The site on this target, a flavin reductase-like domain-containing protein from Planctomycetota, poses a problem of mixed chemistry. Much of it is loop, where small nonpolar side chains and exposed backbone lie among acidic and basic groups. A binder has to cover the nonpolar surface while accommodating the charges around it.

Target sequence: MQFDVDQLSVQETYLRMVQVISPRPIAWVSTRSGDGVPNLAPFSFFTGIGANPPTLCFAPANNPDGSAKDTLENIRQTGQFAVNIVTESTAQAMHQSADPVAPEVNEFELVGVSQLPCVKIDVPRVEQAVATMECTLHSVVGLGTGPGGANLVIGNVVHFHIDDALVDEKVLSTIGRVGRRHYCKVDETFEL

The starting design, a 64-residue minibinder: MSELERLLAEEVRLMRAVGFPESSIERVLRNRFYEDEAEYAAIVRRYIEYLRRKLAEKRREEQQ

Predicted complex (target, then binder):
């Protein structure tokens, strides 16, 4: 079957995109507001860009009212964020950190995960995360305005955290997002 | 009054009691979207639980 995007609603387009872009890695992004309030939220439009220079990106879509996510506002104000890696043990907390709450809320407290300091940036990281990438802001590309409008955050990776027990693992058992409402676990792999 | 309506009213009351600005409260309500009333009620219950902890914490600090 074929579909012209002009014939689809935004919701229908989203459902088709997440059907074919599968699995999606999850950036569990921590930030700090200009007032110092920790923030934590998940984003599944996320990928590495390259290692020279070390770069990644994720896409925090606008809220239903057309406003930017608190994550994006915090990144614009501070130029800093951390990407925490999600495993089965943190999947529930990660899921709940997407709940729409007031900007004054510390999502680490909301979902019951512990903070540790970063080394290169002034942003908390998730203690329970098996790995974290510390980032400085490279740029933000605004792609759409209004409700659900797309934004692209490009980050420089400046520091890695990885659990000592996992440092030599070629494959981490991380959680990805599948479709609209599902998650998967990296499990069986194969070499070609 | 439905359970969800009761929960939403309690959530607003708690956000005010903790001291959140009216603009923050309005933004939370404006950006809430749900497909399933049970899922939405669960989100609201988790937030109420958090707000109750913050209110209790605020009251203890006022006593010290």
């Amino acid at each position: 079957m074929q579909f012209d995007v002009d014939q689809l609603s935004v919701q229908e387009t989203y459902l088709r995109m997440v059907q074919v872009i599968s699995p999606r890695p999850i950036a569990w992004v921590s930030t700090r507001s200009g007032d110092g309030v920790p923030n934590l939220a998940p984003f599944s439009f996320f990928t590495g860009i390259g290692a020279n220079p070390p770069t990644l990106c994720f896409a925090p879509a606008n809220n239903p009212d057309g406003s930017a996510k608190d994550t994006l506002e915090n990144i614009r104000q501070t130029g800093q964020f951390a990407v925490n890696i999600v495993t089965e043990s943190t999947a529930q907390a990660m899921h709940q950190s997407a709940d729409p709450v007031a900007p004054e809320v510390n999502e680490f407290e909301l979902v019951g995960v512990s903070q540790l300091p970063c080394v290169k940036i002034d942003v908390p990281r998730v203690e329970q995360a098996v790995a974290t990438m510390e980032c400085t802001l490279h740029s933000v590309v605004g792609l759409g305005t209004g409700p659900g409008g797309a934004n692209l955050v490009i980050g420089n990776v400046v520091h890695f955290h990885i659990d000592d027990a996992l440092v030599d693992e070629k494959v981490l058992s991380t959680i990805g997002r599948v479709g609209r409402r599902h998650y998967c676990k990296v499990d069986e792999t194969f070499e070609l | 009054m439905s359970e969800l309506e009761r929960l939403l009213a309690e959530e607003v009351r708690l956000m005010r009691a903790v001291g959140f600005p009216e603009s923050s409260i309005e933004r939370v309500l404006r950006n809430r979207f749900y497909e399933d009333e049970a899922e939405y009620a669960a989100i609201v219950r988790r937030y109420i639980e958090y707000l109750r902890r913050k209110l209790a914490e605020k009251r203890r600090e006022e006593q010290q």

All structures and effects on binding are computed judgments of a modelled interface, not measurements. Each design carries one replacement in the binder and is compared with the incumbent, the best design up to that point.

## Design 1: E35Y

Provided E35Y is present, the binder's predicted grip on the target stays about the same. E35, in a binder loop, forms salt bridges with target R180 and R181, whereas tyrosine finds no lasting partner. The contacts do not explain why this loss is tolerated. The starting design remains the incumbent.

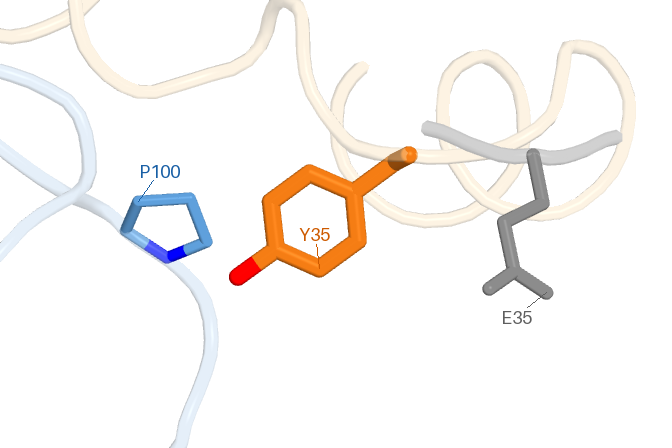
E35Y near target P100, with the old binder overlaid on the new pose, the old side chain gray, the new one orange and target residues blue. Here and below, any dashes link polar atoms that lie close in one sampled model; some don't hold up in repeat predictions, and the text doesn't count them.

## Design 2: R46E

Predicted affinity following R46E turns out much lower. On binder helix 3, R46 lies against target Q96 and pairs with D99. Glutamate hydrogen-bonds to Q96 but brings a negative charge close to D99, probably turning attraction into repulsion. The replacement is discarded.

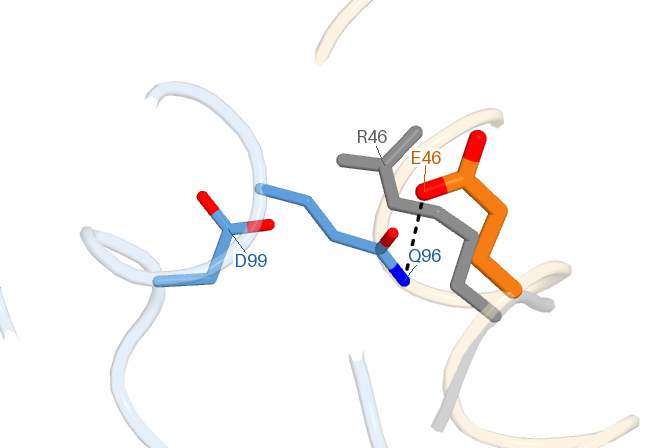
R46E with target Q96 and D99.

## Design 3: F20W

In the F20W variant, the modelled hold on the target is far weaker. Both rings at this binder loop position touch target A102, E104 and V105. Elsewhere, however, binder S24 leaves P103 and binder R32 loses its hydrogen bond to the P100 backbone. The larger indole may disturb the fit along this target loop, and F20 is retained.

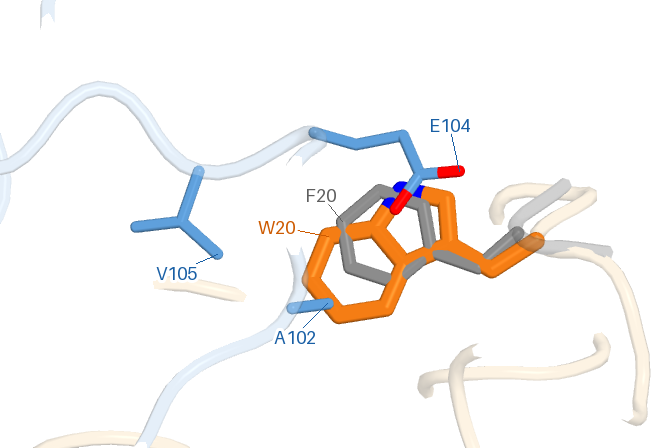
F20W with target A102, E104 and V105.

## Design 4: R32Y

Provided R32Y is present, the binder's hold is predicted to tighten. Tyrosine at this loop position still rests on target P100 but gives up arginine's backbone hydrogen bond. Binder F33 now meets target R180, and binder D36 and E39 gain salt bridges to R181 and R180, respectively, although binder Y47 leaves V105.

Aromatic rings sit well against proline, and removing a positive charge may ease the loop's approach to the target arginines. This design becomes the incumbent.

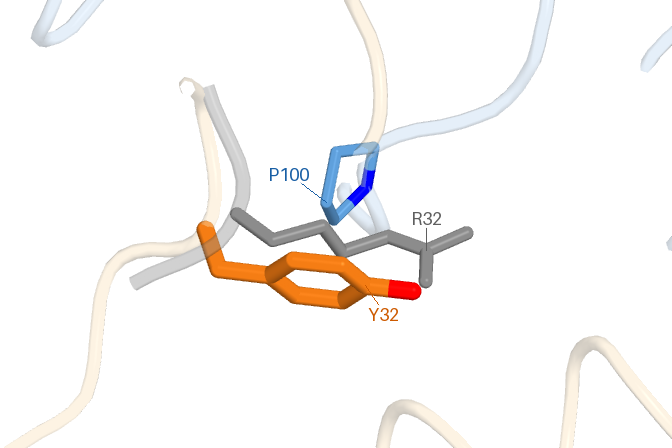
R32Y with target P100.

## Design 5: Y32L

Computed affinity following Y32L turns out lower. Leucine also touches target P100, while binder I43 gains contact with P100 and Y47 with V105. However, binder F33 and E39 lose their new links to R180, and E39 no longer lies against R181. Since leucine is also uncharged, the benefit of tyrosine seems to involve its shape as well. Y32 stays.

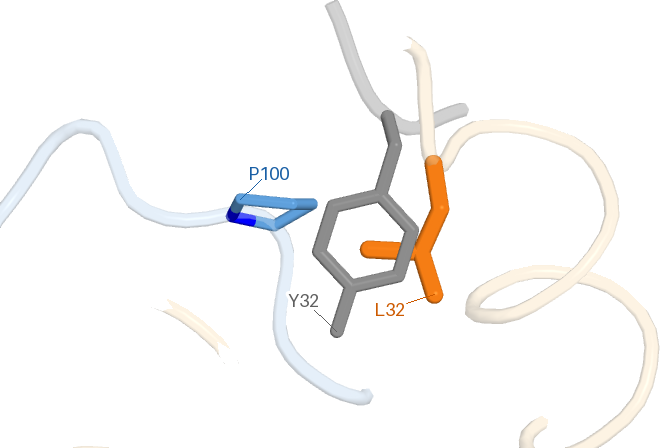
Y32L with target P100.

## Design 6: Y50V

In the Y50V variant, predicted binding is much weaker. Y50, on binder helix 3, spans target V105 and L110, while valine reaches only L110. The salt bridge from binder K54 to target E109 also disappears. Valine appears too short to cover this nonpolar patch, and the incumbent stands.

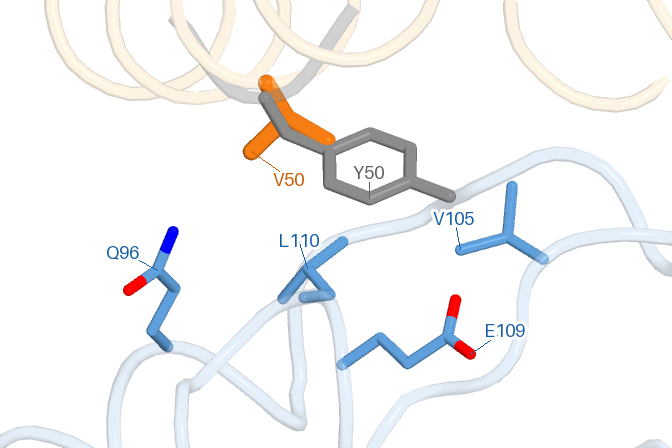
Y50V with target Q96, V105, E109 and L110.

## Design 7: K54R

With K54R present, the binder's hold is expected to stay about level. Lysine on helix 3 pairs with target E109, whereas arginine loses that pairing and only grazes V105. The salt bridge may contribute little, as is common for ion pairs exposed to water. K54 is kept.

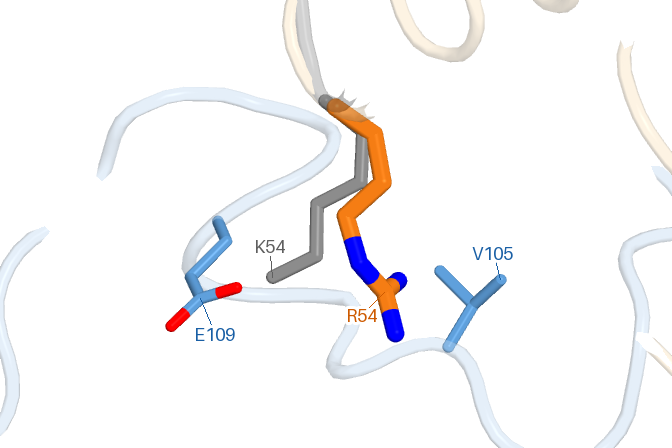
K54R with target V105 and E109.

## Design 8: Y50S

Predicted affinity following Y50S falls sharply. Serine forms a hydrogen bond to target Q96 but abandons both V105 and L110. Taken with the valine result, this suggests that the position needs a large nonpolar surface, for which a small polar group is no substitute. The incumbent keeps Y50.

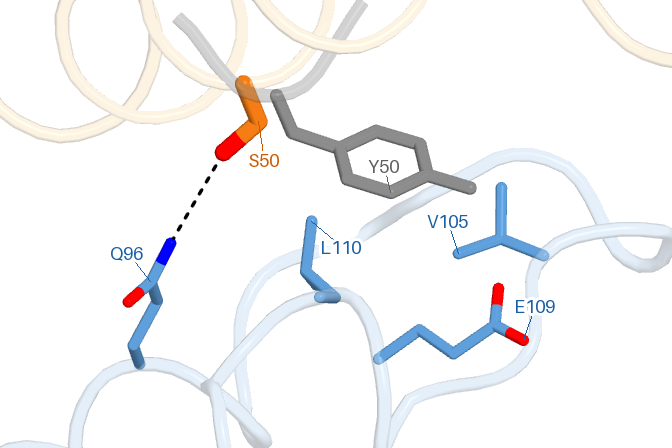
Y50S with target Q96, V105, E109 and L110.

## Design 9: F20L

In the F20L variant, the computed hold is essentially unchanged. Leucine keeps contact with target A102 and E104 but not V105, which binder Y47 now touches instead. Given the tryptophan result, the position seems to accept a moderately sized hydrophobe, aromatic or not. With no clear gain, F20 remains.

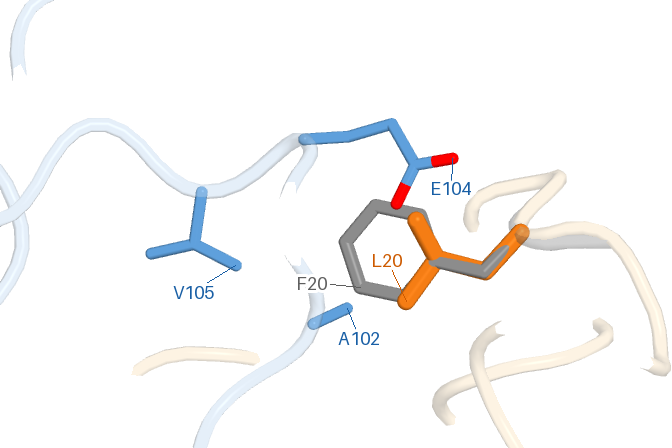
F20L with target A102, E104 and V105.

## Design 10: N31S

Provided N31S is present, the modelled hold loosens. N31, on binder helix 2, fits against target N63, P64 and D65 and hydrogen-bonds to both the backbone and side chain of D65. Serine trades all of this for contact with P100, probably because it is too short to bond in the same way.

Binder Y47 gains V105, but F33 and E35 lose their packing against R180, and E35 its salt bridge to R181. The replacement is dropped.

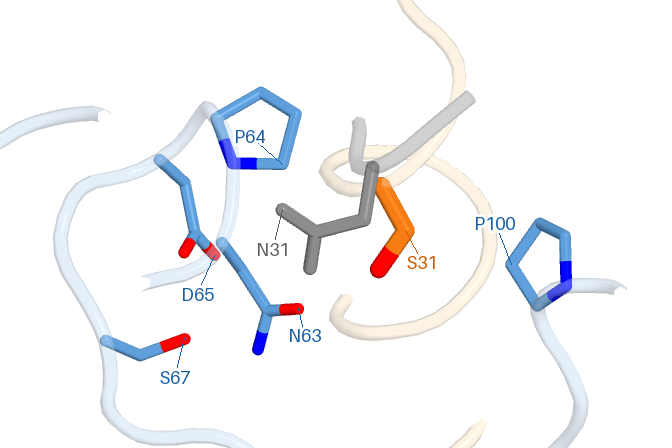
N31S with target N63, P64, D65, S67 and P100.

## Design 11: E35L

Computed affinity following E35L turns out lower. In the incumbent, E35 lies along target R180 and pairs with R180 and R181, while leucine only brushes P100. Binder N31 also loses N63, P64 and its bond to the D65 backbone. New contacts from binder R27 to the V101 backbone, Y34 to P64 and I43 to P100 do not make up the difference.

Tyrosine here was tolerated in the starting design, so the penalty may reflect the disturbance at N31, or the Y32 background, more than the lost charge alone. E35 is retained.

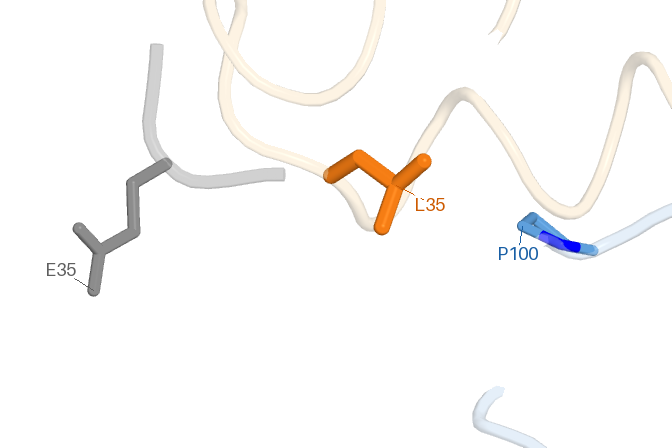
E35L near target P100, with the old binder overlaid on the new pose.

## Design 12: N31D

In the N31D variant, the predicted hold is far weaker. Aspartate resembles asparagine in shape, but its side chain cannot donate hydrogen bonds and places a negative charge beside target D65. The N31 contacts vanish, binder S24 leaves P103, and F33 and E35 lose packing against R180, although Y47 gains V105. Repulsion plausibly explains why this costs more than serine does. N31 stays.

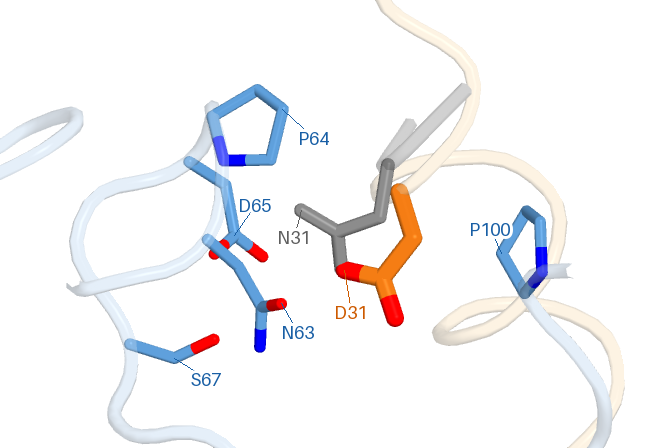
N31D with target N63, P64, D65, S67 and P100.

## Design 13: R46Q

With R46Q present, the binder's hold is predicted to loosen greatly. Glutamine still lies against target Q96 but forms no salt bridge with D99, and binder F33 and E35 lose packing against R180. Because a neutral residue is also heavily penalized, the glutamate result probably reflects lost attraction as well as repulsion. R46 is kept.

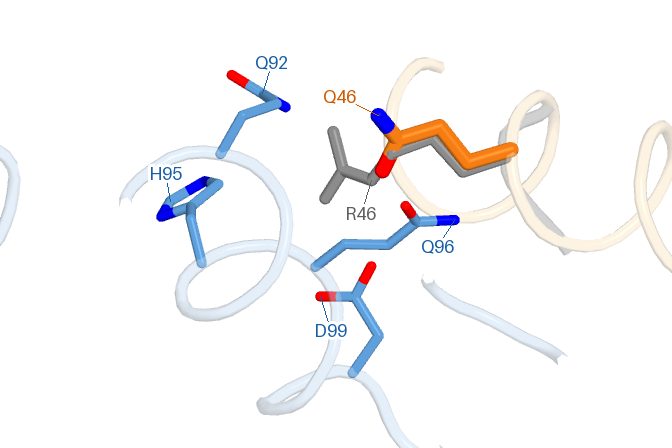
R46Q with target Q92, H95, Q96 and D99.

## Design 14: I43Q

Modelled affinity following I43Q turns out higher. Both side chains, on binder helix 3, rest against target D99, and the only added contact is a hydrogen bond from binder R27 to the V101 backbone. A long, flexible amide may suit the carboxylate's surroundings better than a branched hydrocarbon, though the contacts explain the gain only in part. This design becomes the incumbent, carrying R32Y+I43Q.

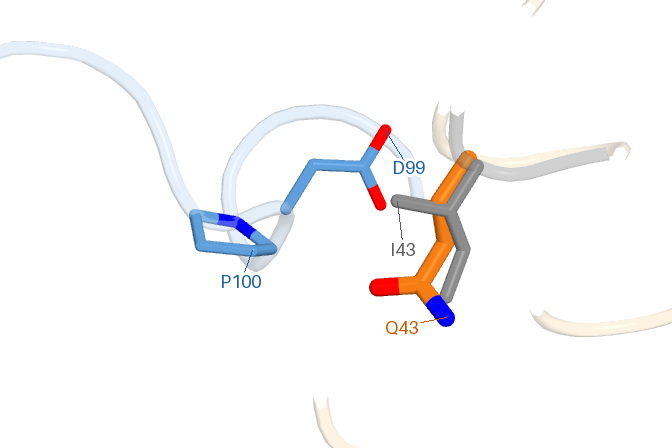
I43Q with target D99 and P100.

## Design 15: E39A

In the E39A variant, the computed hold is weaker. E39, on binder helix 3, forms salt bridges with target R180 and R181 and lies against R181. Alanine makes no stable contact, and binder F33 loses R180. The acid likely helps keep the binder seated on these arginines, and the replacement is not carried forward.

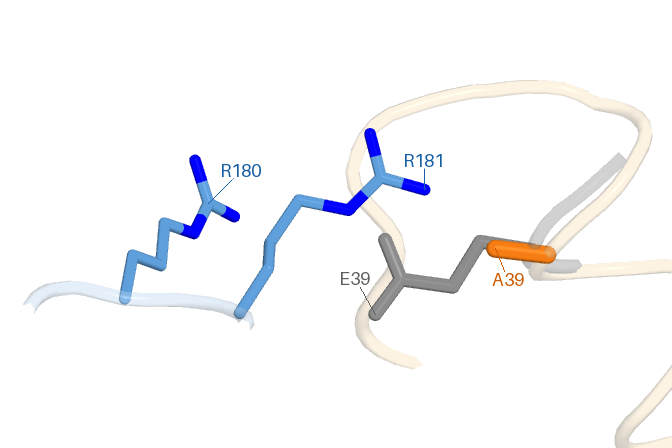
E39A with target R180 and R181.

## Design 16: Q43N

Provided Q43N is present, the predicted hold loosens markedly. Asparagine still touches target D99, but binder P21 loses E104 and binder F33 loses P64 and R180. Polarity alone thus seems insufficient, and the shorter side chain may shift how the binder sits. The local contact does not account for so large a penalty. Q43 is retained.

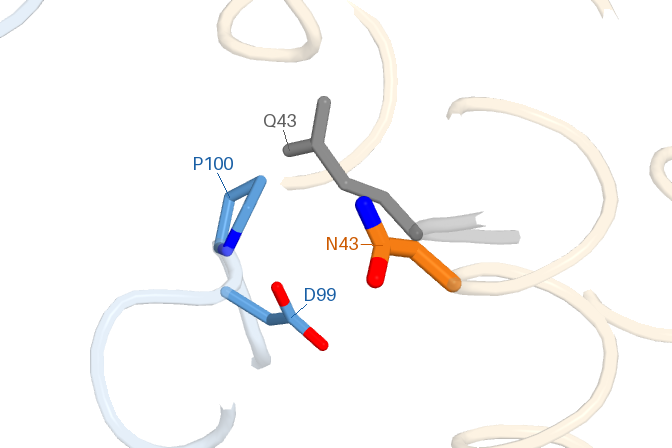
Q43N with target D99 and P100.

## What the predictions favor

The best design overall is R32Y+I43Q, which has a confidently modelled interface and is predicted to bind better than the starting design.

Final sequence: MSELERLLAEEVRLMRAVGFPESSIERVLRNYFYEDEAEYAAQVRRYIEYLRRKLAEKRREEQQ

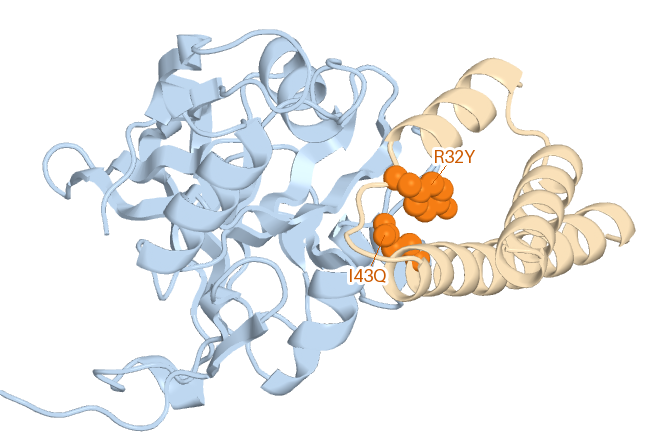
The final complex, with the target pale blue, the binder pale orange and side chains that differ from the start as orange spheres.

The predictions favor nonpolar coverage sized to each patch. Binder position 50 calls for a large side chain such as tyrosine across target V105 and L110, position 32 for tyrosine against P100, and position 20 for phenylalanine or leucine beside A102 and E104. Binder S24, R27, V28 and Y47 also line the target loop from V101 to V105, and R30 pairs with D65, but these positions are untested.

Among polar contacts, the predictions favor asparagine at binder position 31 to bond with target D65, arginine at 46 with glutamine at 43 beside D99, and glutamate at 39 facing R180 and R181. Glutamate at 35 is a reasonable choice on mixed evidence, while the salt bridge from position 54 appears dispensable. They disfavor acids next to target D65 or D99, loss of the charge at 39 or 46, leucine at 32 or 35, tryptophan at 20, and shorter side chains at 31, 43 and 50.